Side-chain replacements in a minibinder against a Methanothrix DUF7507 protein

Target, a DUF7507 domain-containing protein from Methanothrix sp.: MKSVRKMALELKGWWAFAAIAALLIPSAMGFPGLNLTKNCSTISANVDEIIFYSFDLKNNGTEKITNPMIIDDHLGEIPVNKSTLDIGESCVVLISYKVMQSDLPGPLVNVARARAEWKGGEVVSNNASFAVSLGIVGYENLSKYGYSIPESFHI

Starting minibinder, 68 residues: MKIKISVPYSPDEEPYIEYDGELSPETLKKYLEIGIKFLKNLKEQSENKEMYEVMIKAFEKLLKKVEQ

The two are predicted to dock like this:
């Protein structure tokens, strides 16, 4: 009798603490999240044109993240000036790029992803990509530079 | 040539520019003007307009320094 009541009281007390702890434990047992959005100042550019990329990095998880950085397959490692991202916080990095003749015929495609740390280790973002079509001014100029003019140039 | 423009997220930090190669004041002015235009466009589309306004003001500060 006492052992059954003691077990029932412990279960009821445990349930009361579990109910309060369950409301807190899902919040305390969060997960990391990192969302990367990439934009460019244009969808098309010519050689020598200056373009800008933006990298918008958002903590879309339920835990604080630290030491974010961005890796772009064309632009290289991009340090982020912000050492922490609280829940729901965003930061943006801008990189300019001058289109080079060696980028022809294009499109200029670059893929980036971010990484950061959280109390459980490392978190990695989605891949974010952007493609910039490259324009060519006159096909005679391309012949002088030794490029083949792609068929799509005439479209 | 790649130019990175670091925008501070704290009022106590100054903006700065990283670049590889030589950069004339005229070329830097052009980069900043294009950057400001891009940031204004991003601000119009963003839910976080205040963040972009901080960045625009930082670019405008740099542009003033270059024009002096």
């Amino acid at each position: 009798m006492k052992s059954v009541r003691k077990m029932a009281l412990e279960l009821k007390g445990w349930w009361a603490f579990a109910a309060i702890a369950a409301l807190l434990i899902p919040s305390a047992m969060g997960f990391p999240g990192l969302n990367l959005t990439k934009n460019c100042s244009t969808i098309s550019a010519n050689v020598d044109e200056i373009i800008f990329y933006s990298f918008d990095l958002k903590n879309n998880g339920t835990e604080k993240i630290t030491n974010p950085m961005i890796i772009d397959d064309h632009l290289g490692e991009i340090p982020v000036n912000k050492s922490t991202l609280d829940i729901g916080e965003s930061c943006v990095v801008l990189i300019s790029y001058k289109v080079m003749q060696s980028d022809l015929p294009g499109p200029l495609v670059n893929v980036a992803r971010a990484r950061a740390e959280w109390k459980g280790g490392e978190v990695v973002s989605n891949n974010a990509s952007f493609a910039v079509s490259l324009g060519i001014v006159g096909y005679e100029n391309l012949s002088k530079y030794g490029y083949s003019i792609p068929e799509s140039f005439h479209i | 040539m790649k130019i990175k423009i670091s925008v501070p997220y704290s009022p106590d930090e100054e903006p700065y520019i990283e670049y590889d190669g030589e950069l004339s004041p005229e070329t830097l002015k052009k980069y900043l003007e294009i950057g400001i235009k891009f940031l204004k466009n991003l601000k119009e589309q963003s839910e976080n307009k205040e963040m972009y306004e901080v960045m625009i003001k930082a670019f405008e500060k740099l542009l003033k320094k270059v024009e002096q």

The site is mostly a strand surface, formed by target N39, C40, I50, F52–S54, D56 and E89–K98, with loop residues such as L75 and P79–K82 alongside. The binder meets it with its N-terminal segment, first strand and two helices. Every structure and binding outcome here is computed, and none is measured. Each mutant is compared with the template, the best design so far, and replacements always refer to the binder.

Mutant 1. With I3P and E13D, the predicted affinity of the binder for the target rises. Binder I3 makes backbone hydrogen bonds with target S96, whereas proline, which has no amide hydrogen, rests against target K98. The binder repositions, its I5 bonding to S96 and its F59 reaching target F52. D13 forms a salt bridge with target K82, where E13 has no lasting contact. Either replacement could be responsible, and both enter the template.

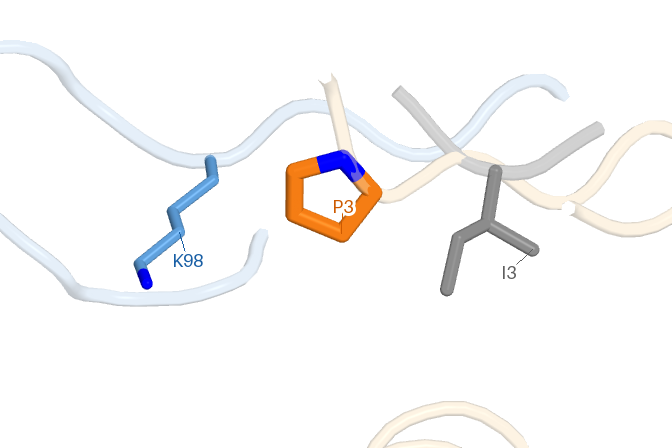
I3P beside target K98, with the old binder overlaid on the new pose; close-ups show the old side chain in gray, the new in orange and target residues in blue. Dashes in these pictures mark polar contacts in a single prediction; a bond that most other predictions lack is treated as absent in the text.

Mutant 2. Basically, L39V pushes predicted binding downward. Both side chains touch target L94, but the binder settles differently and adds a contact between its M55 and L94. The shorter, β-branched valine may fit this helix position less well than leucine.

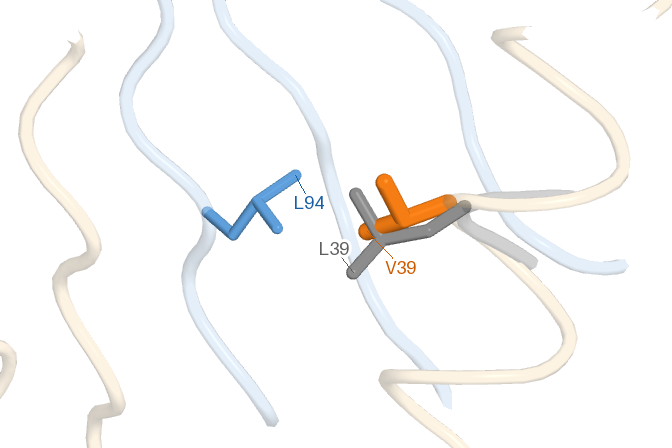
L39V with target L94.

Mutant 3. Binding to the target under P3I and V7L is predicted to be impaired. I3 recovers its backbone bonds to target S96, while binder I5 loses a bond to S96 and pairs with target L94. L7, like V7, only grazes the target. The shifted strand pairing may be less favorable, but the two replacements are not separated here.

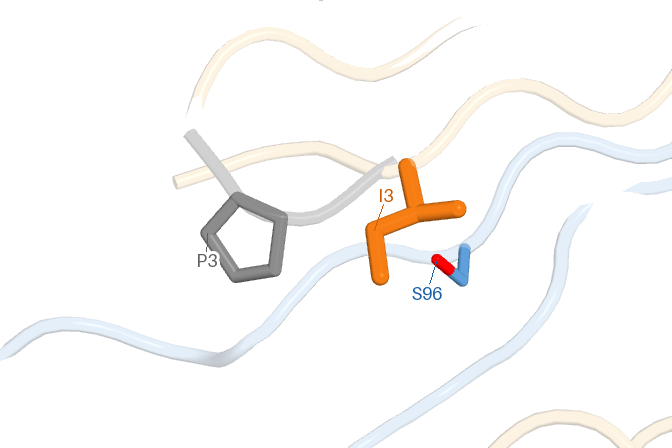
P3I with target S96, the old binder overlaid on the new pose.

Mutant 4. Under I34T and F59R, modelled binding is much worse, and no reliable bound arrangement emerges. In the template, binder I34 covers target I50 and F52, and binder F59 touches target F52 and L94. A small polar residue and a charged one probably suit this hydrophobic patch poorly, though their shares of the loss are unknown.

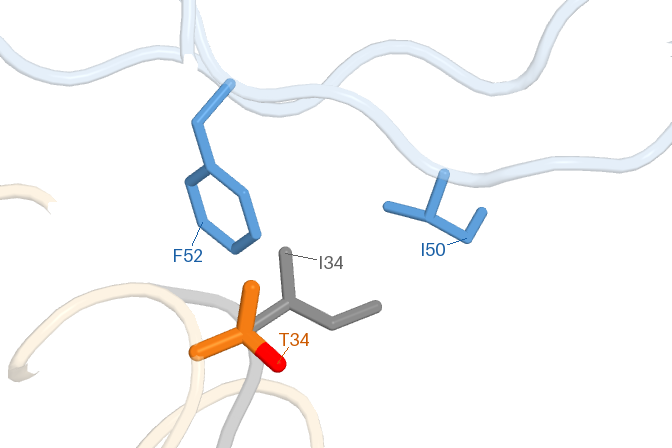
I34T with target I50 and F52.

Mutant 5. The pair I5D and L39I strongly disfavors predicted binding, leaving the binder's placement uncertain. Template I5 lies against target F52 and bonds to target S96 through its backbone, while L39 meets target L94. Burying a carboxylate beside F52 is a plausible cost, but isoleucine at 39 may also contribute.

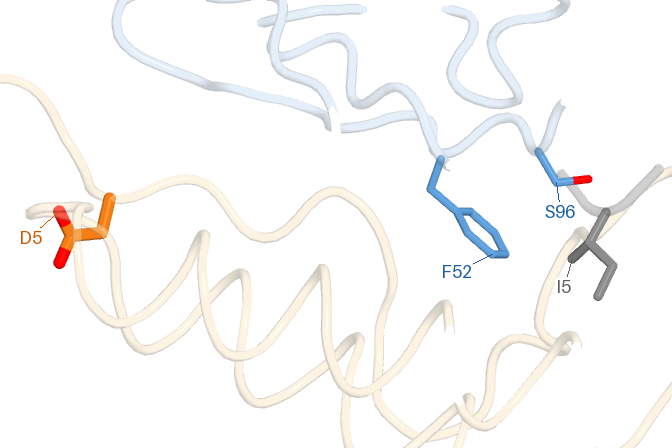
I5D with target F52 and S96, the mutant overlaid on the template's pose.

Mutant 6. With V7A and L42Y, the expected affinity falls. Alanine gives up valine's light touch on target V92–L94, and Y42 meets target N39 as leucine does. Contacts appear elsewhere, including a hydrogen bond from binder S46 to target D56, without compensating. Either lost strand packing or extra bulk at 42 could be at fault.

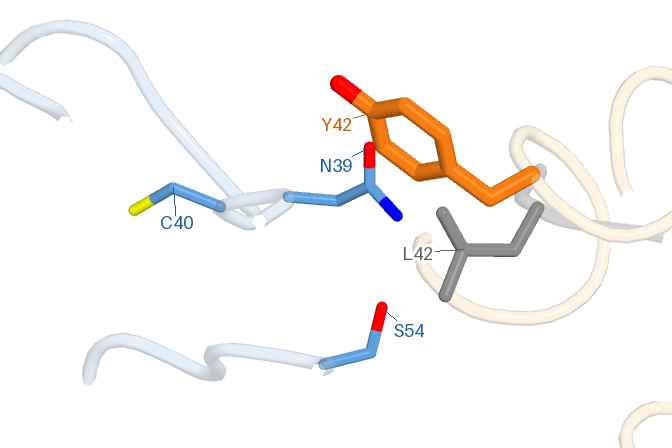
L42Y with target N39, C40 and S54.

Mutant 7. K30R pushes computed binding downward. Binder K30 lies against target I50, presumably through its methylene groups, while arginine finds no stable partner. The bond from binder I5 to target S96 and the contact of binder F59 with target F52 also disappear. Keeping the positive charge is not enough.

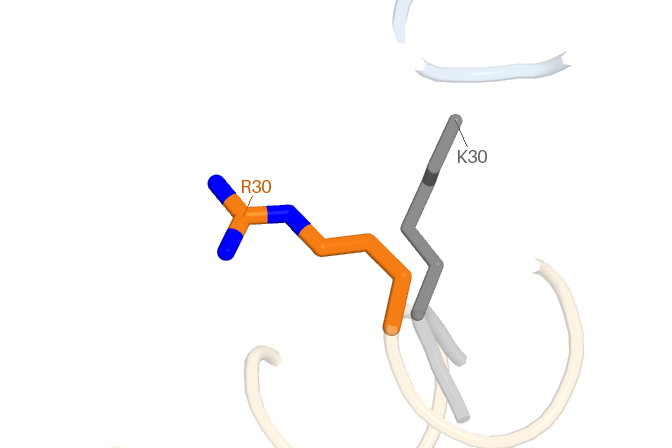
K30R, the old binder overlaid on the new pose, with no target residue close enough to draw.

Mutant 8. Predicted binding under Y31F is impaired. Binder Y31 touches target I50, F52 and S96, and phenylalanine keeps I50 and S96 but loses F52. The hydroxyl may help seat the residue, although no hydrogen bond from it to the target is seen.

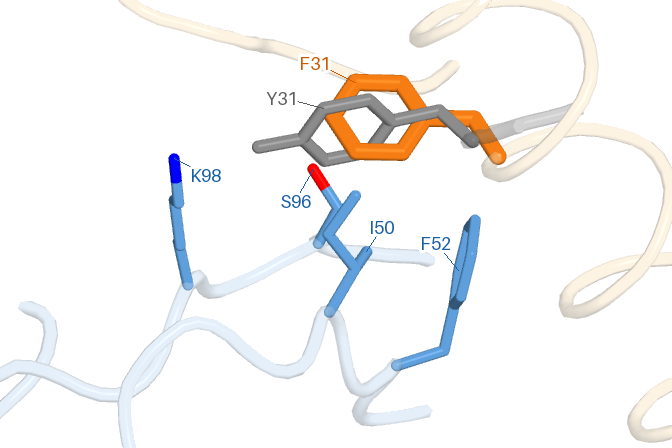
Y31F with target I50, F52, S96 and K98.

Mutant 9. Under D12F and F38Q, predicted binding is far worse, with no dependable model of the complex. D12F removes a negative charge near target E89, which in principle relieves repulsion. F38Q removes a ring that spans target N39–S41, F52–S54 and L94. Losing that broad nonpolar contact is the likelier cause, though it is not isolated.

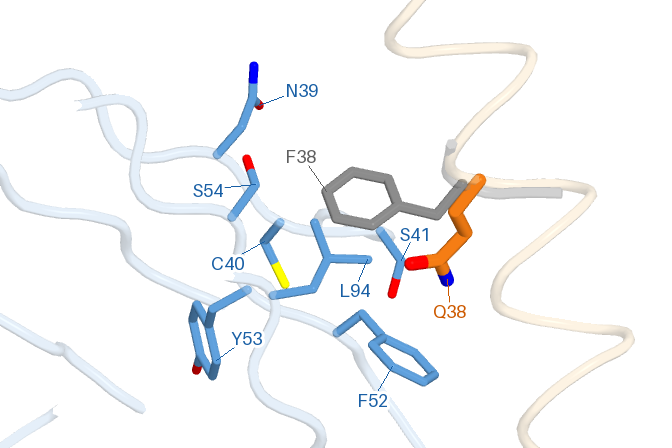
F38Q with target N39–S41, F52–S54 and L94, the mutant overlaid on the template's pose.

Mutant 10. V7L within the binder's first strand disfavors predicted binding. Leucine presses on target L94, which valine only brushes, and the binder moves so that its Y9 reaches target K82 and C91. The added contacts do not explain the decline; the strand may prefer a β-branched residue. V7L alone could therefore account for mutant 3.

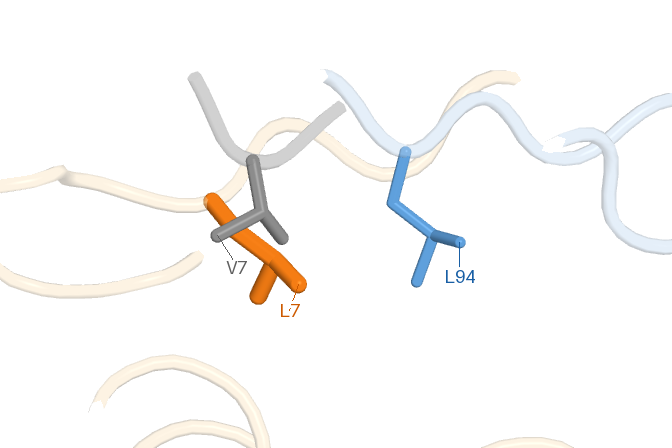
V7L with target L94.

Mutant 11. With L39F, the predicted affinity falls sharply. The new ring still touches target L94, but the binder is displaced and its F38 loses L94. Taken with L39V, this suggests that position 39 needs leucine's particular size and shape.

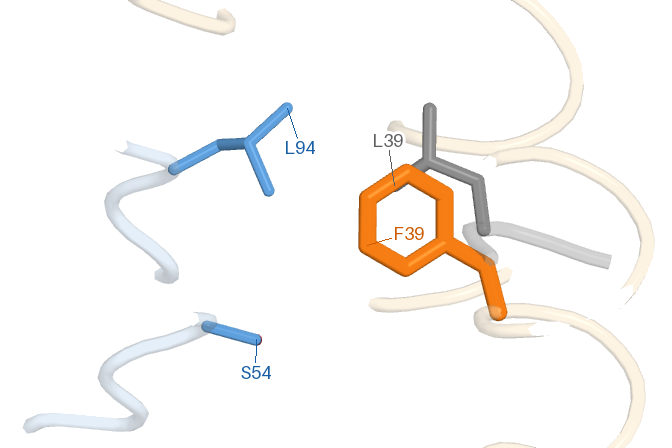
L39F with target S54 and L94.

Mutant 12. Basically, V7T and Y31S leave predicted binding about where it was. T7 contacts target L94 and hydrogen-bonds to its backbone. S31 trades tyrosine's contacts with target F52 and S96 for a bond to the backbone of target I50. In the altered arrangement, binder N48 and Y52 bond to target S90 and S54, while binder F38 leaves L94. Gains and losses may cancel, and the template stays unchanged.

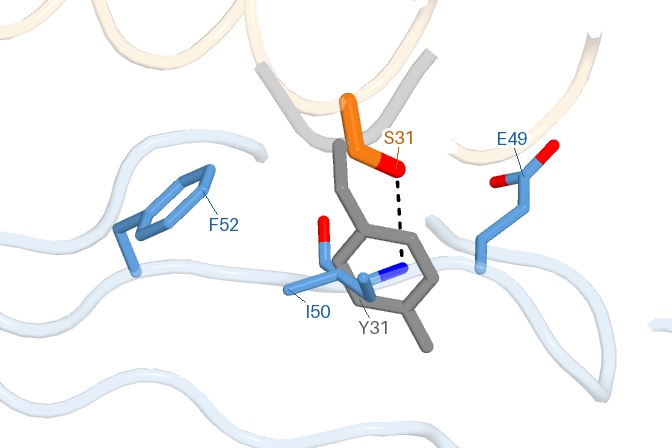
Y31S with target E49, I50 and F52, the old binder overlaid on the new pose.

Mutant 13. Modelled binding under L42F is impaired. Phenylalanine keeps leucine's contact with target N39, but the binder shifts. Its S46 and N48 gain bonds to target D56 and S90, while its I5 loses one to target S96. Together with L42Y, this suggests that a ring is awkward here.

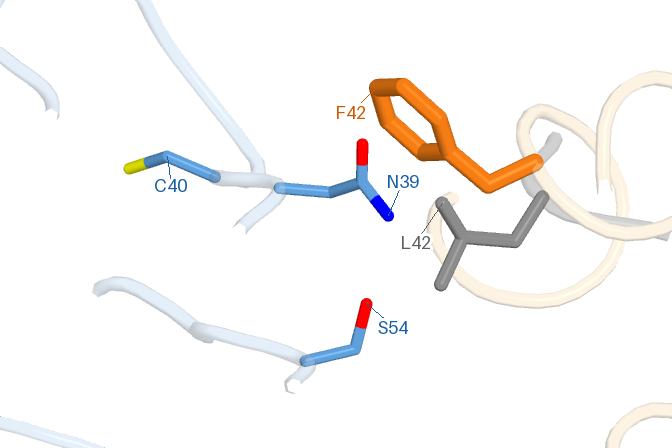
L42F with target N39, C40 and S54.

Mutant 14. Under P8E, predicted binding is far better. Binder P8 touches only target N81. Glutamate extends along target V80, N81, C91 and V93 and hydrogen-bonds to the backbone of N81 and K82. Binder M1 gains a backbone bond with target L75, although binder F59 leaves target F52. The carboxylate probably anchors the loop, and removing proline may also make the binder strand more regular. This mutant becomes the template.

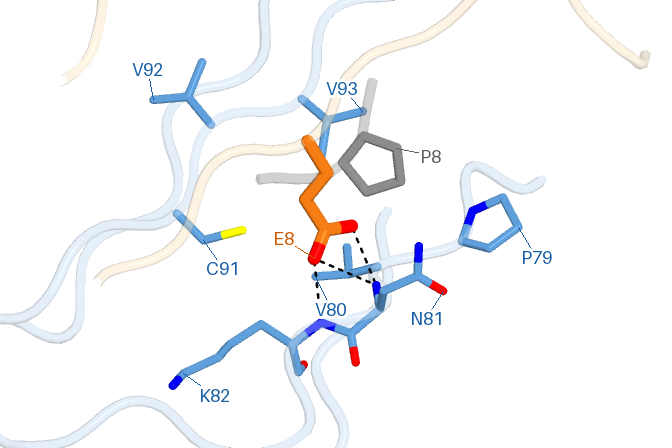
P8E with target P79–K82 and C91–V93.

Mutant 15. The pair P3I and E8P strongly disfavors predicted binding. P8 scarcely reaches target N81, and glutamate's loop bonds vanish. I3 bonds to target S96 where P3 rests on target I95, and the binder slides, pulling its M1 off target L75 and Y97. Given mutant 14, position 8 probably explains much of the drop.

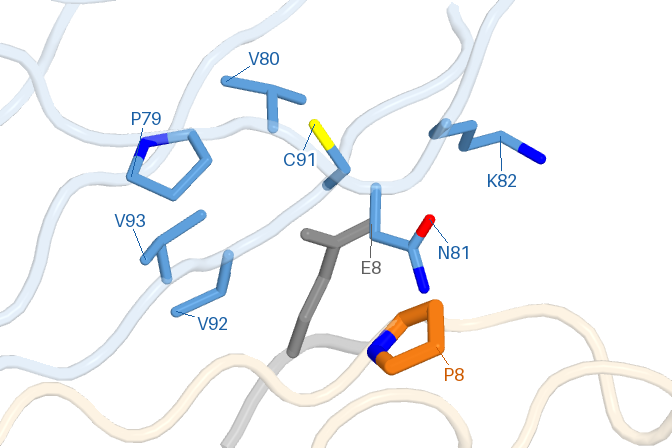
E8P with target P79–K82 and C91–V93.

Mutant 16. With K30E, the computed affinity stays about where it was. Glutamate keeps lysine's contact with target I50, and binder E8 adds a hydrogen bond to target N81. Alongside K30R, this suggests that touching I50 matters more than charge. The replacement is not carried forward.

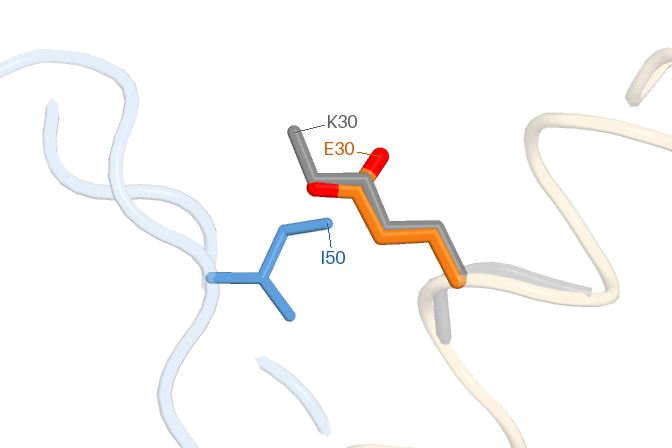
K30E with target I50.

Mutant 17. K4R pushes expected binding downward. The backbone of binder K4 bonds to target S96, which R4 only skims. Binder M1 loses target L75, and binder S10 loses target K82. Arginine may unsettle the N-terminal segment.

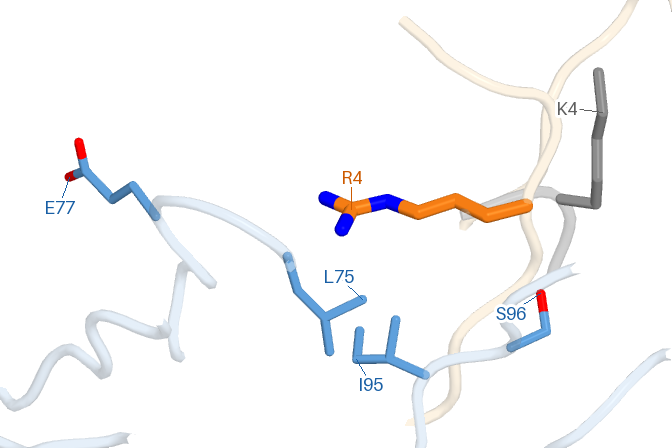
K4R with target L75, E77, I95 and S96.

Mutant 18. Predicted binding under K4P and V7I is roughly preserved. I7 retains valine's packing and backbone pairing with target L94. P4 gives up the bond to target S96, and binder M1 loses its bond to target L75. Since K4R loses these bonds too, they may not explain its decline, unless I7 compensates here. The template is retained.

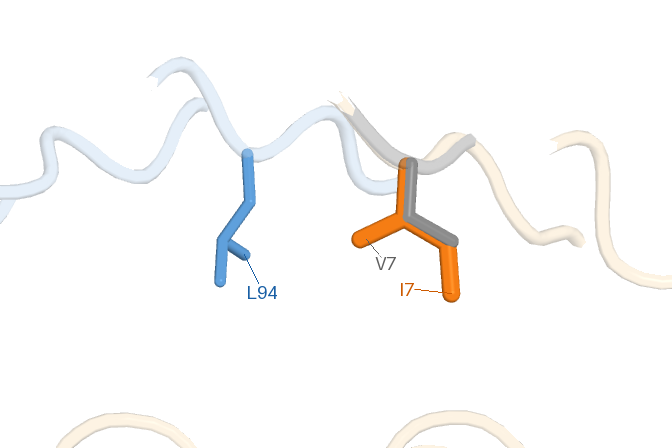
V7I with target L94.

The best design is mutant 14, which carries I3P, P8E and E13D and is predicted to bind far better than the start.

Final sequence: MKPKISVEYSPDDEPYIEYDGELSPETLKKYLEIGIKFLKNLKEQSENKEMYEVMIKAFEKLLKKVEQ

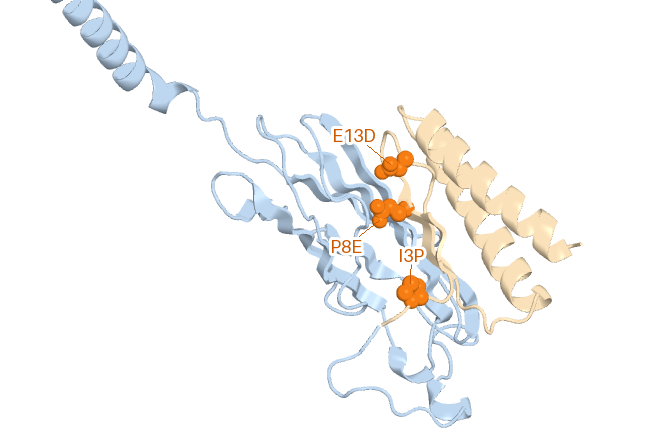
The final complex, with the target pale blue, the binder pale orange and the side chains that differ from the start as orange spheres.

The predictions favor a binder strand that pairs through positions 5, 7 and 9 with the backbone of target S96, L94 and V92. Glutamate at binder 8, reaching the target N81–K82 backbone, is the clearest gain, and proline there is best avoided. Position 7 appears to suit β-branched residues, with threonine and isoleucine tolerated in paired replacements and leucine disfavored. P3 and D13 are supported only together, and the D13 salt bridge is absent from the final model.

Over target I50, F52 and L94, the models favor hydrophobic binder residues: I5, I34, the broad ring of F38, and L39. Polar replacements at 5, 34 and 38 all accompany large predicted losses, though always with a second change. Leucine is the best residue tried at both 39 and 42, where rings are disfavored. Near target I50, tyrosine at binder 31 is preferred to phenylalanine, and position 30 accepts lysine or glutamate. Arginine in place of lysine at either 4 or 30 lowers predicted binding.